Worked Mutations in a Nanobody Facing a Phage Tail Protein

The target is a phage tail protein from Bacillales, possibly one domain of it, and the binder is a nanobody of 116 residues. No assay has been run: the structures are modelled, and every effect on binding is a model's prediction. Residues are numbered sequentially along each chain, not by an antibody scheme.

Target sequence: MKETFLVKHAVGGRAFIDTGKHPVPYTWEQQGEQWLFSVQMDQPEQIAELLKWKDELNVFVFQEFENEPTRKLWFYVSGDGVQFTEDKGELTIVATSNITYIPDQFSAQ
Starting binder: QVQLVESGGGLVQPGGRLRLSCAASGFTSSIQLMQWYRQSPGTERELVAAIARDPRMKDYGDSVKGRFTISRDNAKTTVYLEMNSLKPEDTATYYCSALVELLQYWGRGTQVTVSS

In the starting pose, CDR2 lies along target strands. Asp59 forms a salt bridge with target Lys8, hydrogen-bonds Asn58 and packs against Phe60 and Trp74. Around it, Ala50 and Met57 meet Trp74, Arg56 meets Tyr76, and the backbones of Lys58 and Tyr60 bond to Asn58 and Lys8. Leu33 in CDR1 rests on Trp74 and Tyr101. In CDR3, Leu99 covers Tyr101 and the backbone of Gln104 bonds to Ser107, while nearby Trp106 packs on Phe106. This design is the first parent; each round mutates the current parent.

Round 1. If we make Leu33Trp, Arg56Phe and Gln104Thr together, do we lose affinity? Leu33 packs on target Trp74 and Tyr101, Arg56 hydrogen-bonds and packs on Tyr76, and Gln104 holds Ser107 through its backbone. Prediction: Yes, affinity falls, and by a large margin; the parent stays. The model places none of the new side chains reliably. Trp33 may be too bulky for its spot, but the three effects cannot be separated.

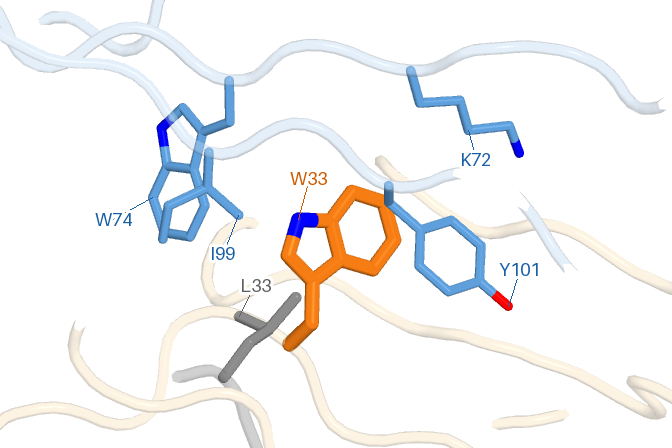
Leu33Trp beside target Lys72, Trp74, Ile99 and Tyr101, with the old side chain gray, the new one orange and the target blue. Each close-up shows one of several predicted models, with close polar atoms joined by dashes; only those that persist from model to model count as bonds in the text.

Round 2. Say whether Asp54Gly, Asp59His and Tyr105Met raise binding. Asp54 in CDR2 and Tyr105 in CDR3 only graze target Tyr76 and Ser107, whereas Asp59 has its salt bridge to Lys8, its bond to Asn58 and its packing on Phe60 and Trp74. Prediction: They don't; they are expected to lower it, and the parent is kept. The new contacts are unresolved. Losing the negative charge opposite Lys8 is a plausible cause, though not an isolated one.

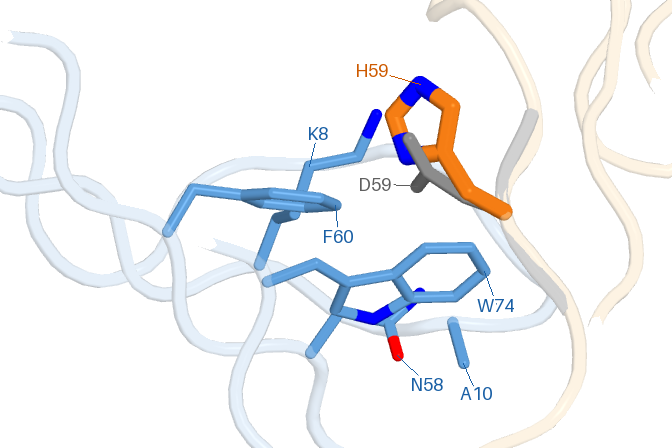
Asp59His, laid onto the earlier design's pose, near target Lys8, Ala10, Asn58, Phe60 and Trp74.

Round 3. What is the expected binding outcome of Asp59Asn alone? The parent's Asp59 still makes the Lys8, Asn58, Phe60 and Trp74 contacts just described. Prediction: Probably diminished binding, so Asp59 remains. No trustworthy pose shows what Asn59 touches. Asparagine is close to aspartate in size but has no charge, which suggests that the charge facing Lys8 matters.

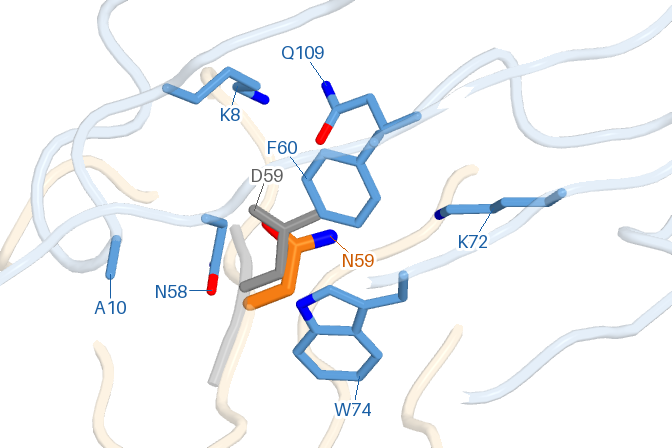
Asp59Asn with target Lys8, Ala10, Asn58, Phe60, Lys72, Trp74 and Gln109.

Round 4. Rate Ala52Ser with Lys58Arg as positive, negative, or null for affinity. Both sit in CDR2: Ala52 lightly touches target Trp74 and Ile99, and Lys58 bonds to Asn58 through its backbone. Prediction: Negative, most likely; the parent is unchanged. The new pose is too uncertain to read. Serine puts a polar group near hydrophobic residues, which may hurt, but the contacts do not settle which mutation is responsible.

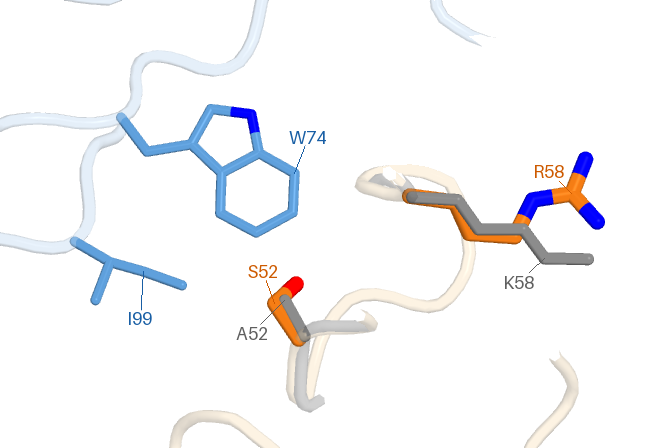
Lys58Arg and Ala52Ser near target Trp74 and Ile99.

Round 5. If we make Leu33Ser, do we lose affinity? Leu33 packs on target Trp74 and Tyr101. Prediction: Yes, affinity falls sharply, and Leu33 stays in the parent. Ser33 has no dependable modelled contacts. Serine is small and polar, so it probably covers these aromatic residues poorly.

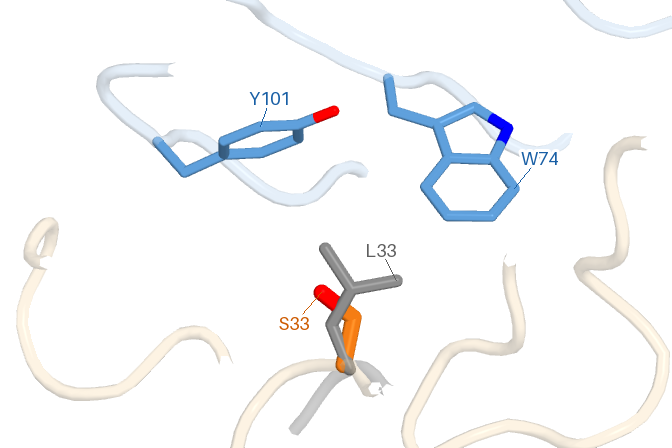
Leu33Ser with target Trp74 and Tyr101.

Round 6. Say whether Gln32Met raises binding. Gln32, in CDR1, just brushes target Ile99. Prediction: It does, by a large computed margin, and Met32 is carried into the new parent. Met32 now packs on Ile99; elsewhere, Asp59 also packs on Asn58 and Asp62 on Gly13. The likely reason is that a flexible hydrophobic side chain suits Ile99 better than a polar amide.

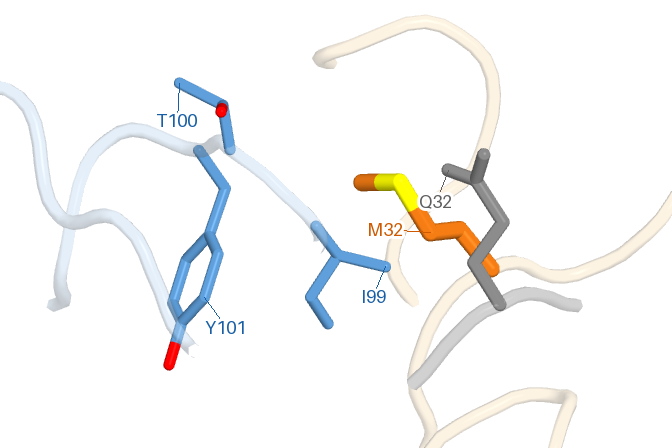
Gln32Met near target Ile99, Thr100 and Tyr101.

Round 7. What is the expected binding outcome of Asp59Phe? In this parent Asp59 keeps its salt bridge to target Lys8 and its bond to Asn58, and packs on Asn58, Phe60 and Trp74. Prediction: Probably much diminished binding; the parent keeps Asp59. Phe59 cannot be placed with confidence. Aromatic bulk apparently does not make up for the lost charge, even with Phe60 and Trp74 close by.

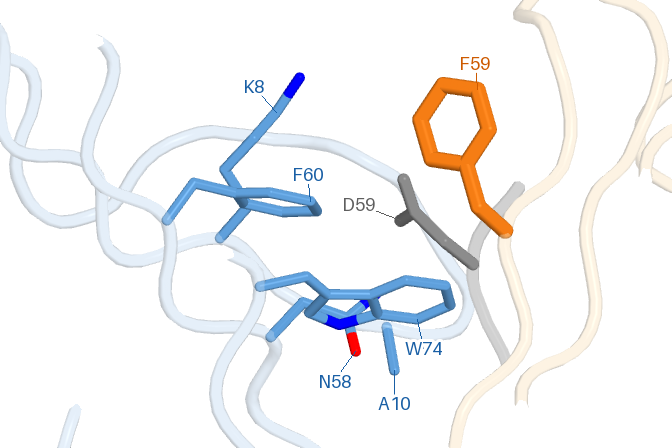
Asp59Phe with target Lys8, Ala10, Asn58, Phe60 and Trp74.

Round 8. Rate Ser29Asp with Leu99Ile as positive, negative, or null for affinity. Ser29 in CDR1 has no steady target contact; Leu99 in CDR3 packs on target Tyr101. Prediction: Positive, most likely, and both mutations enter the new parent. Asp29 still touches nothing steadily and Ile99 still packs on Tyr101. Gln104 gains a hydrogen bond to target Asp104, and Trp106 packs there too. These shifts may help, but the contacts do not show which mutation matters.

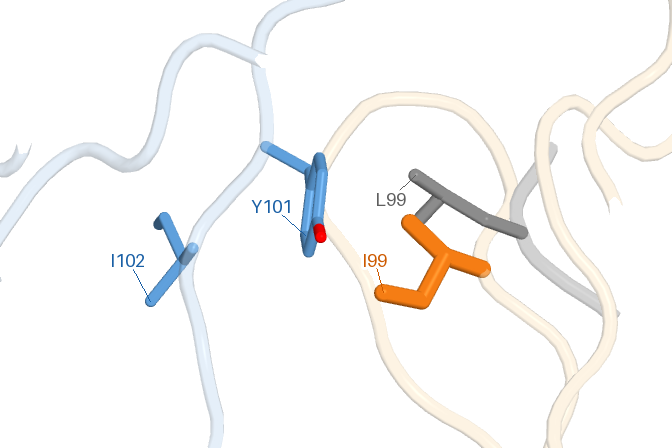
Leu99Ile with target Tyr101 and Ile102.

Round 9. If we make Leu33Glu, Arg56Glu and Ile99Thr, do we lose affinity? Leu33 packs on target Trp74 and Tyr101, Arg56 on Tyr76, and Ile99 on Tyr101. Prediction: Yes, affinity falls heavily; the parent stands. None of the replacements has a reliable pose. Glu33 probably places a charge where a hydrophobic side chain belongs, although the shares of the three are unknown.

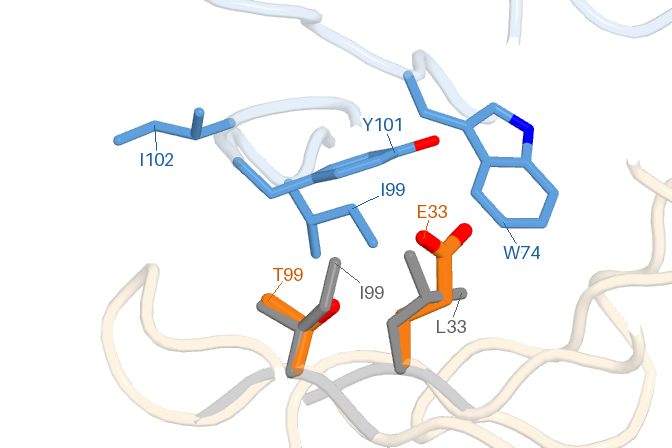
Leu33Glu and Ile99Thr, laid onto the earlier design's pose, near target Trp74, Ile99, Tyr101 and Ile102.

Round 10. Say whether Ala52Met with Asp59Val raises binding. Ala52 lightly touches target Trp74 and Ile99; Asp59 pairs with Lys8, bonds to Asn58 and packs on Phe60 and Trp74. Prediction: It doesn't; it is expected to lower it greatly, and the parent is retained. The new contacts cannot be read. Val59 cannot offer Lys8 a charge, which fits the earlier losses at this position, but Met52 may contribute.

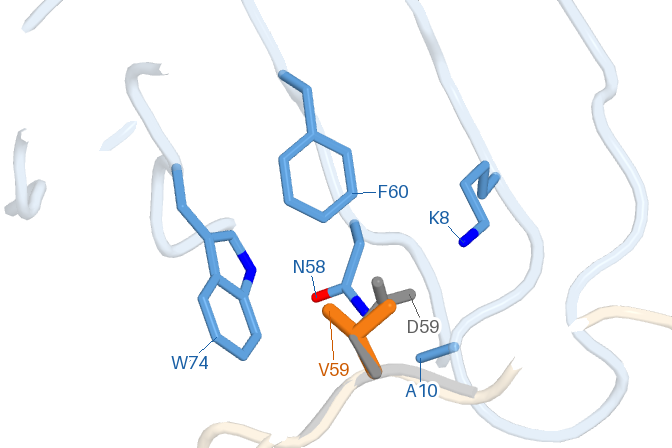
Asp59Val, laid onto the earlier design's pose, with target Lys8, Ala10, Asn58, Phe60 and Trp74.

Round 11. What is the expected binding outcome of Met32Trp, Gln35Asn and Lys58Leu? Met32 packs on target Ile99, Gln35 in CDR1 skims Asp104, and the backbone of Lys58 bonds to Asn58. Prediction: Probably far weaker binding; the parent is unaltered. Trp32 only grazes Ile99 and Thr100, Asn35 has no steady contact, and Leu58 keeps the backbone bond. Poorer cover over Ile99 is one likely factor, not a proven one.

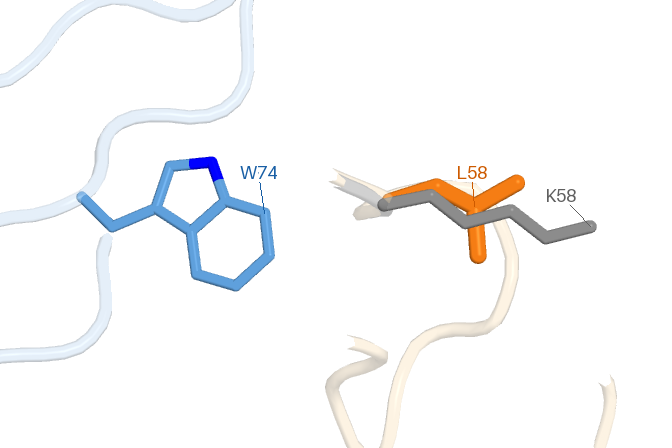
Lys58Leu near target Trp74.

Round 12. Rate Ser30Gly, Glu101Gly and Gln104Arg as positive, negative, or null for affinity. Ser30 in CDR1 and Glu101 in CDR3 have no steady target contact; Gln104 hydrogen-bonds and packs on target Asp104. Prediction: Positive, most likely, and all three join the new parent. The Arg104 side chain bonds to the backbone of Ile102 and packs on Asp104, while Gly101 lightly touches Thr100. Arg45 gains a salt bridge to Asp104, Leu47 packs on Gln109, and the backbones of Gly66 and Val11 bond. In exchange, Tyr37 loses its bond to Asp104 and Trp106 its packing on Phe106. Added positive charge near Asp104 may help, but the trio is not separated here.

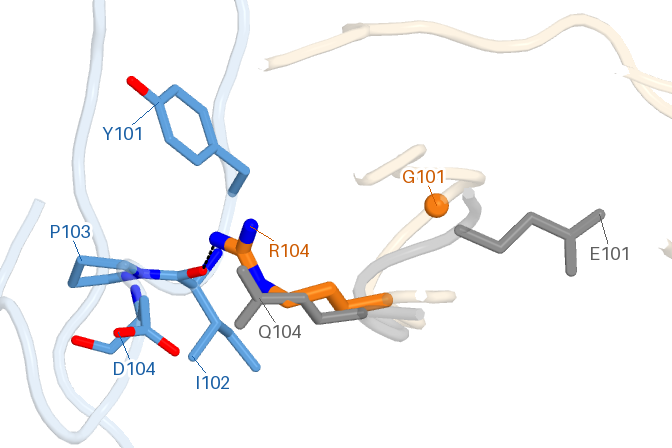
Gln104Arg and Glu101Gly with target Tyr101, Ile102, Pro103 and Asp104.

Round 13. If we make Arg104Leu, do we lose affinity? Arg104 bonds to the backbone of target Ile102 and packs on Asp104. Prediction: Yes, affinity falls; Arg104 stays. Leu104 still packs on Asp104 but loses the bond to Ile102. The Arg45 salt bridge, the Leu47 packing and the Gly66 backbone bond also go, although Tyr37 bonds to Asp104 and packs on Ser107, and Trp106 regains Phe106. A hydrophobic side chain probably suits this polar, acidic spot less well.

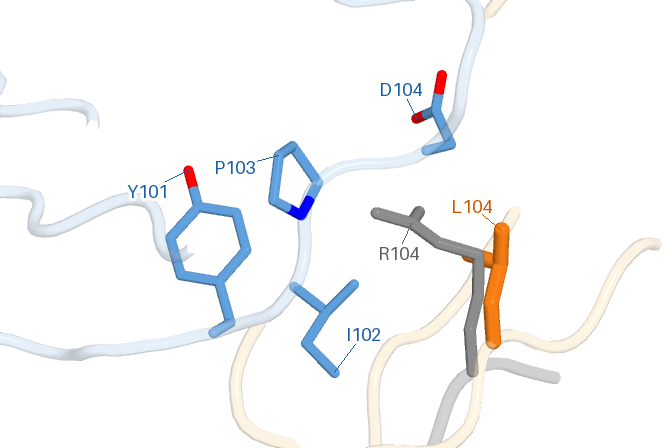
Arg104Leu with target Tyr101, Ile102, Pro103 and Asp104.

Round 14. Say whether Leu33Val raises binding. Leu33 now packs on target Trp74, Ile99 and Tyr101. Prediction: It doesn't; binding is flat, and the parent keeps Leu33. Val33 packs on Tyr101 only. Ala52 takes up packing on Trp74, while Met32 loses its packing on Ile99 and Tyr101. Valine remains hydrophobic, which may be why it is tolerated, though the contacts alone would not have told us so.

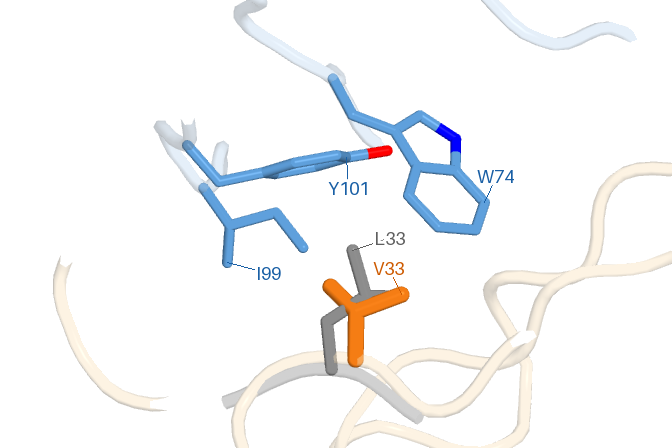
Leu33Val near target Trp74, Ile99 and Tyr101.

Round 15. What is the expected binding outcome of Asp54Asn? Asp54 has no steady target contact in this parent. Prediction: Probably unchanged binding, so the parent is left as it is. Asn54 merely grazes target Tyr76. With so little contact before or after, a small effect is unsurprising.

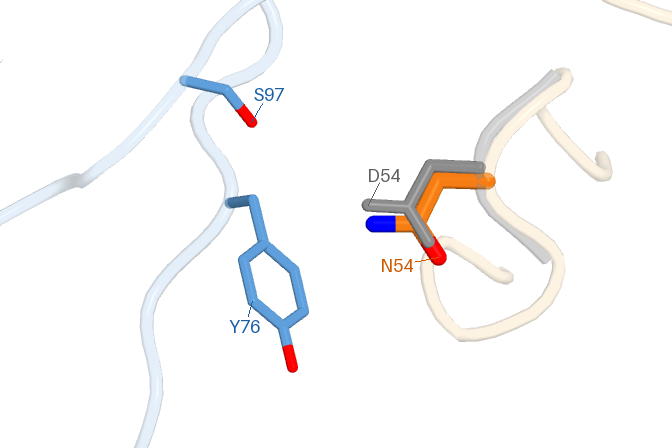
Asp54Asn near target Tyr76 and Ser97.

Round 16. Rate Arg56Asp with Met57Leu as positive, negative, or null for affinity. These CDR2 neighbors both pack on target Tyr76, and Met57 also packs on Trp74. Prediction: Negative, most likely, and strongly so; the parent is kept. The new side chains have no clear placement. Arg56Asp reverses a charge, the more drastic change chemically, but the pair does not reveal which one costs more.

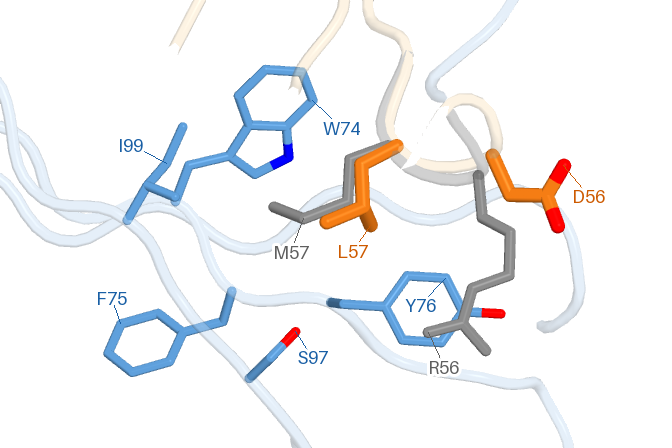
Met57Leu and Arg56Asp, laid onto the earlier design's pose, near target Trp74, Phe75, Tyr76, Ser97 and Ile99.

Round 17. If we make Asp59Leu and Arg104Val, do we lose affinity? Asp59 pairs with target Lys8, bonds to Asn58 and packs on Asn58, Phe60 and Trp74; Arg104 bonds to the backbone of Ile102 and packs on Asp104. Prediction: Yes, affinity falls a long way, and the parent remains. Neither new residue is placed dependably. Both mutations swap a charged side chain for a hydrophobic one, which likely suits neither spot, but their shares are unresolved.

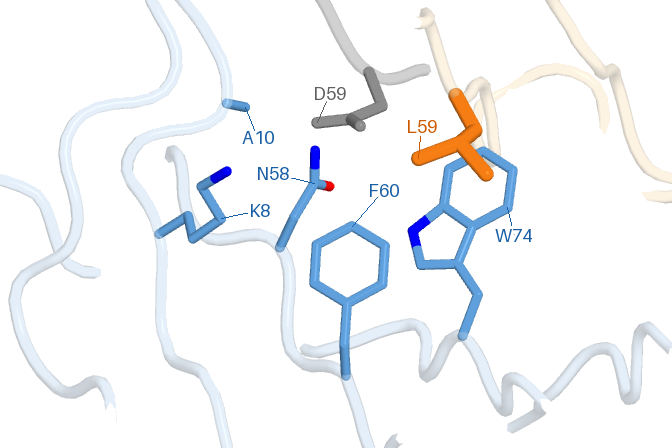
Asp59Leu with target Lys8, Ala10, Asn58, Phe60 and Trp74.

Round 18. Say whether Gly101Leu with Arg104Leu raises binding. Gly101 lightly touches target Thr100, and Arg104 makes its Ile102 and Asp104 contacts. Prediction: It doesn't; it is expected to lower it, and the parent is again unchanged. Leu101 has no steady contact and Leu104 only packs on Asp104. The Arg45 salt bridge, the Leu47 packing and Met32's hold on Tyr101 disappear, while Tyr37 and Trp106 gain contacts at Asp104 and Phe106. Losing Arg104 is a likely cause, since Arg104Leu alone also lowers predicted binding; what Leu101 adds is unclear.

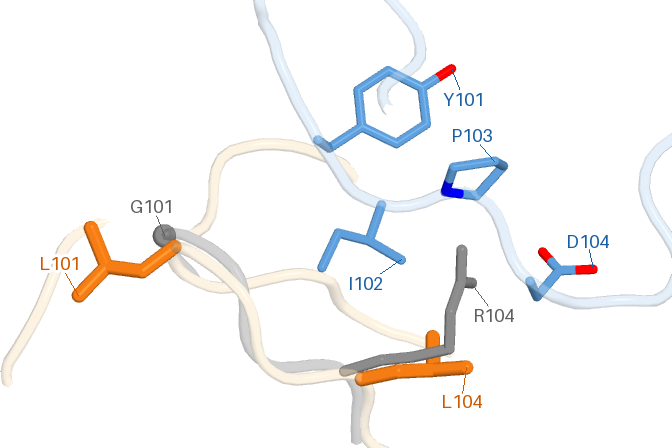
Arg104Leu and Gly101Leu with target Tyr101, Ile102, Pro103 and Asp104.

The best design overall is therefore the parent formed in Round 12. It carries Ser29Asp, Ser30Gly, Gln32Met, Leu99Ile, Glu101Gly and Gln104Arg, and its predicted binding is far better than the start's.

Final binder: QVQLVESGGGLVQPGGRLRLSCAASGFTDGIMLMQWYRQSPGTERELVAAIARDPRMKDYGDSVKGRFTISRDNAKTTVYLEMNSLKPEDTATYYCSAIVGLLRYWGRGTQVTVSS

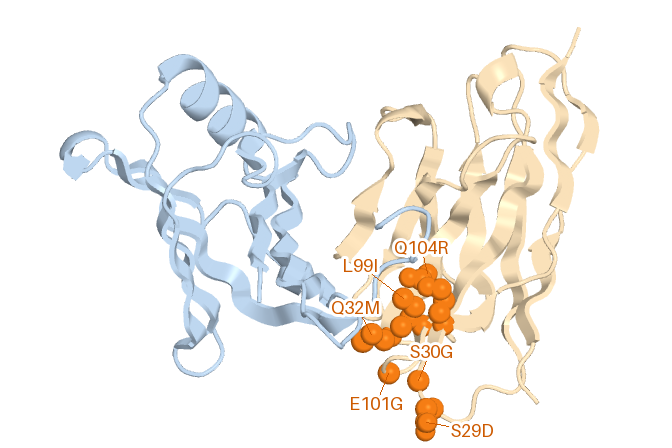
The whole final complex, with the target pale blue, the binder pale orange and the side chains that differ from the start shown as orange spheres.

What this target wants from a binder

The predictions favor an aspartate at position 59, facing target Lys8 and Asn58. Every replacement tried there goes with a loss, and Asn and Phe do so on their own, so removing this charge is the clearest thing to avoid.

Position 33 wants a medium-sized hydrophobic side chain against Trp74 and Tyr101. Leucine and valine are predicted to be about equal and serine much worse; tryptophan and glutamate appear only in losing combinations. Position 32 favors methionine over glutamine beside Ile99, while tryptophan there is doubtful.

Near Asp104 and the backbone of Ile102, position 104 favors arginine over leucine. At position 99, isoleucine keeps the packing on Tyr101, but its own benefit is unproven. Arg56 and Met57 are best left facing Tyr76 and Trp74, a cautious reading because their replacements were never tested alone. Position 54 can be aspartate or asparagine with little expected change.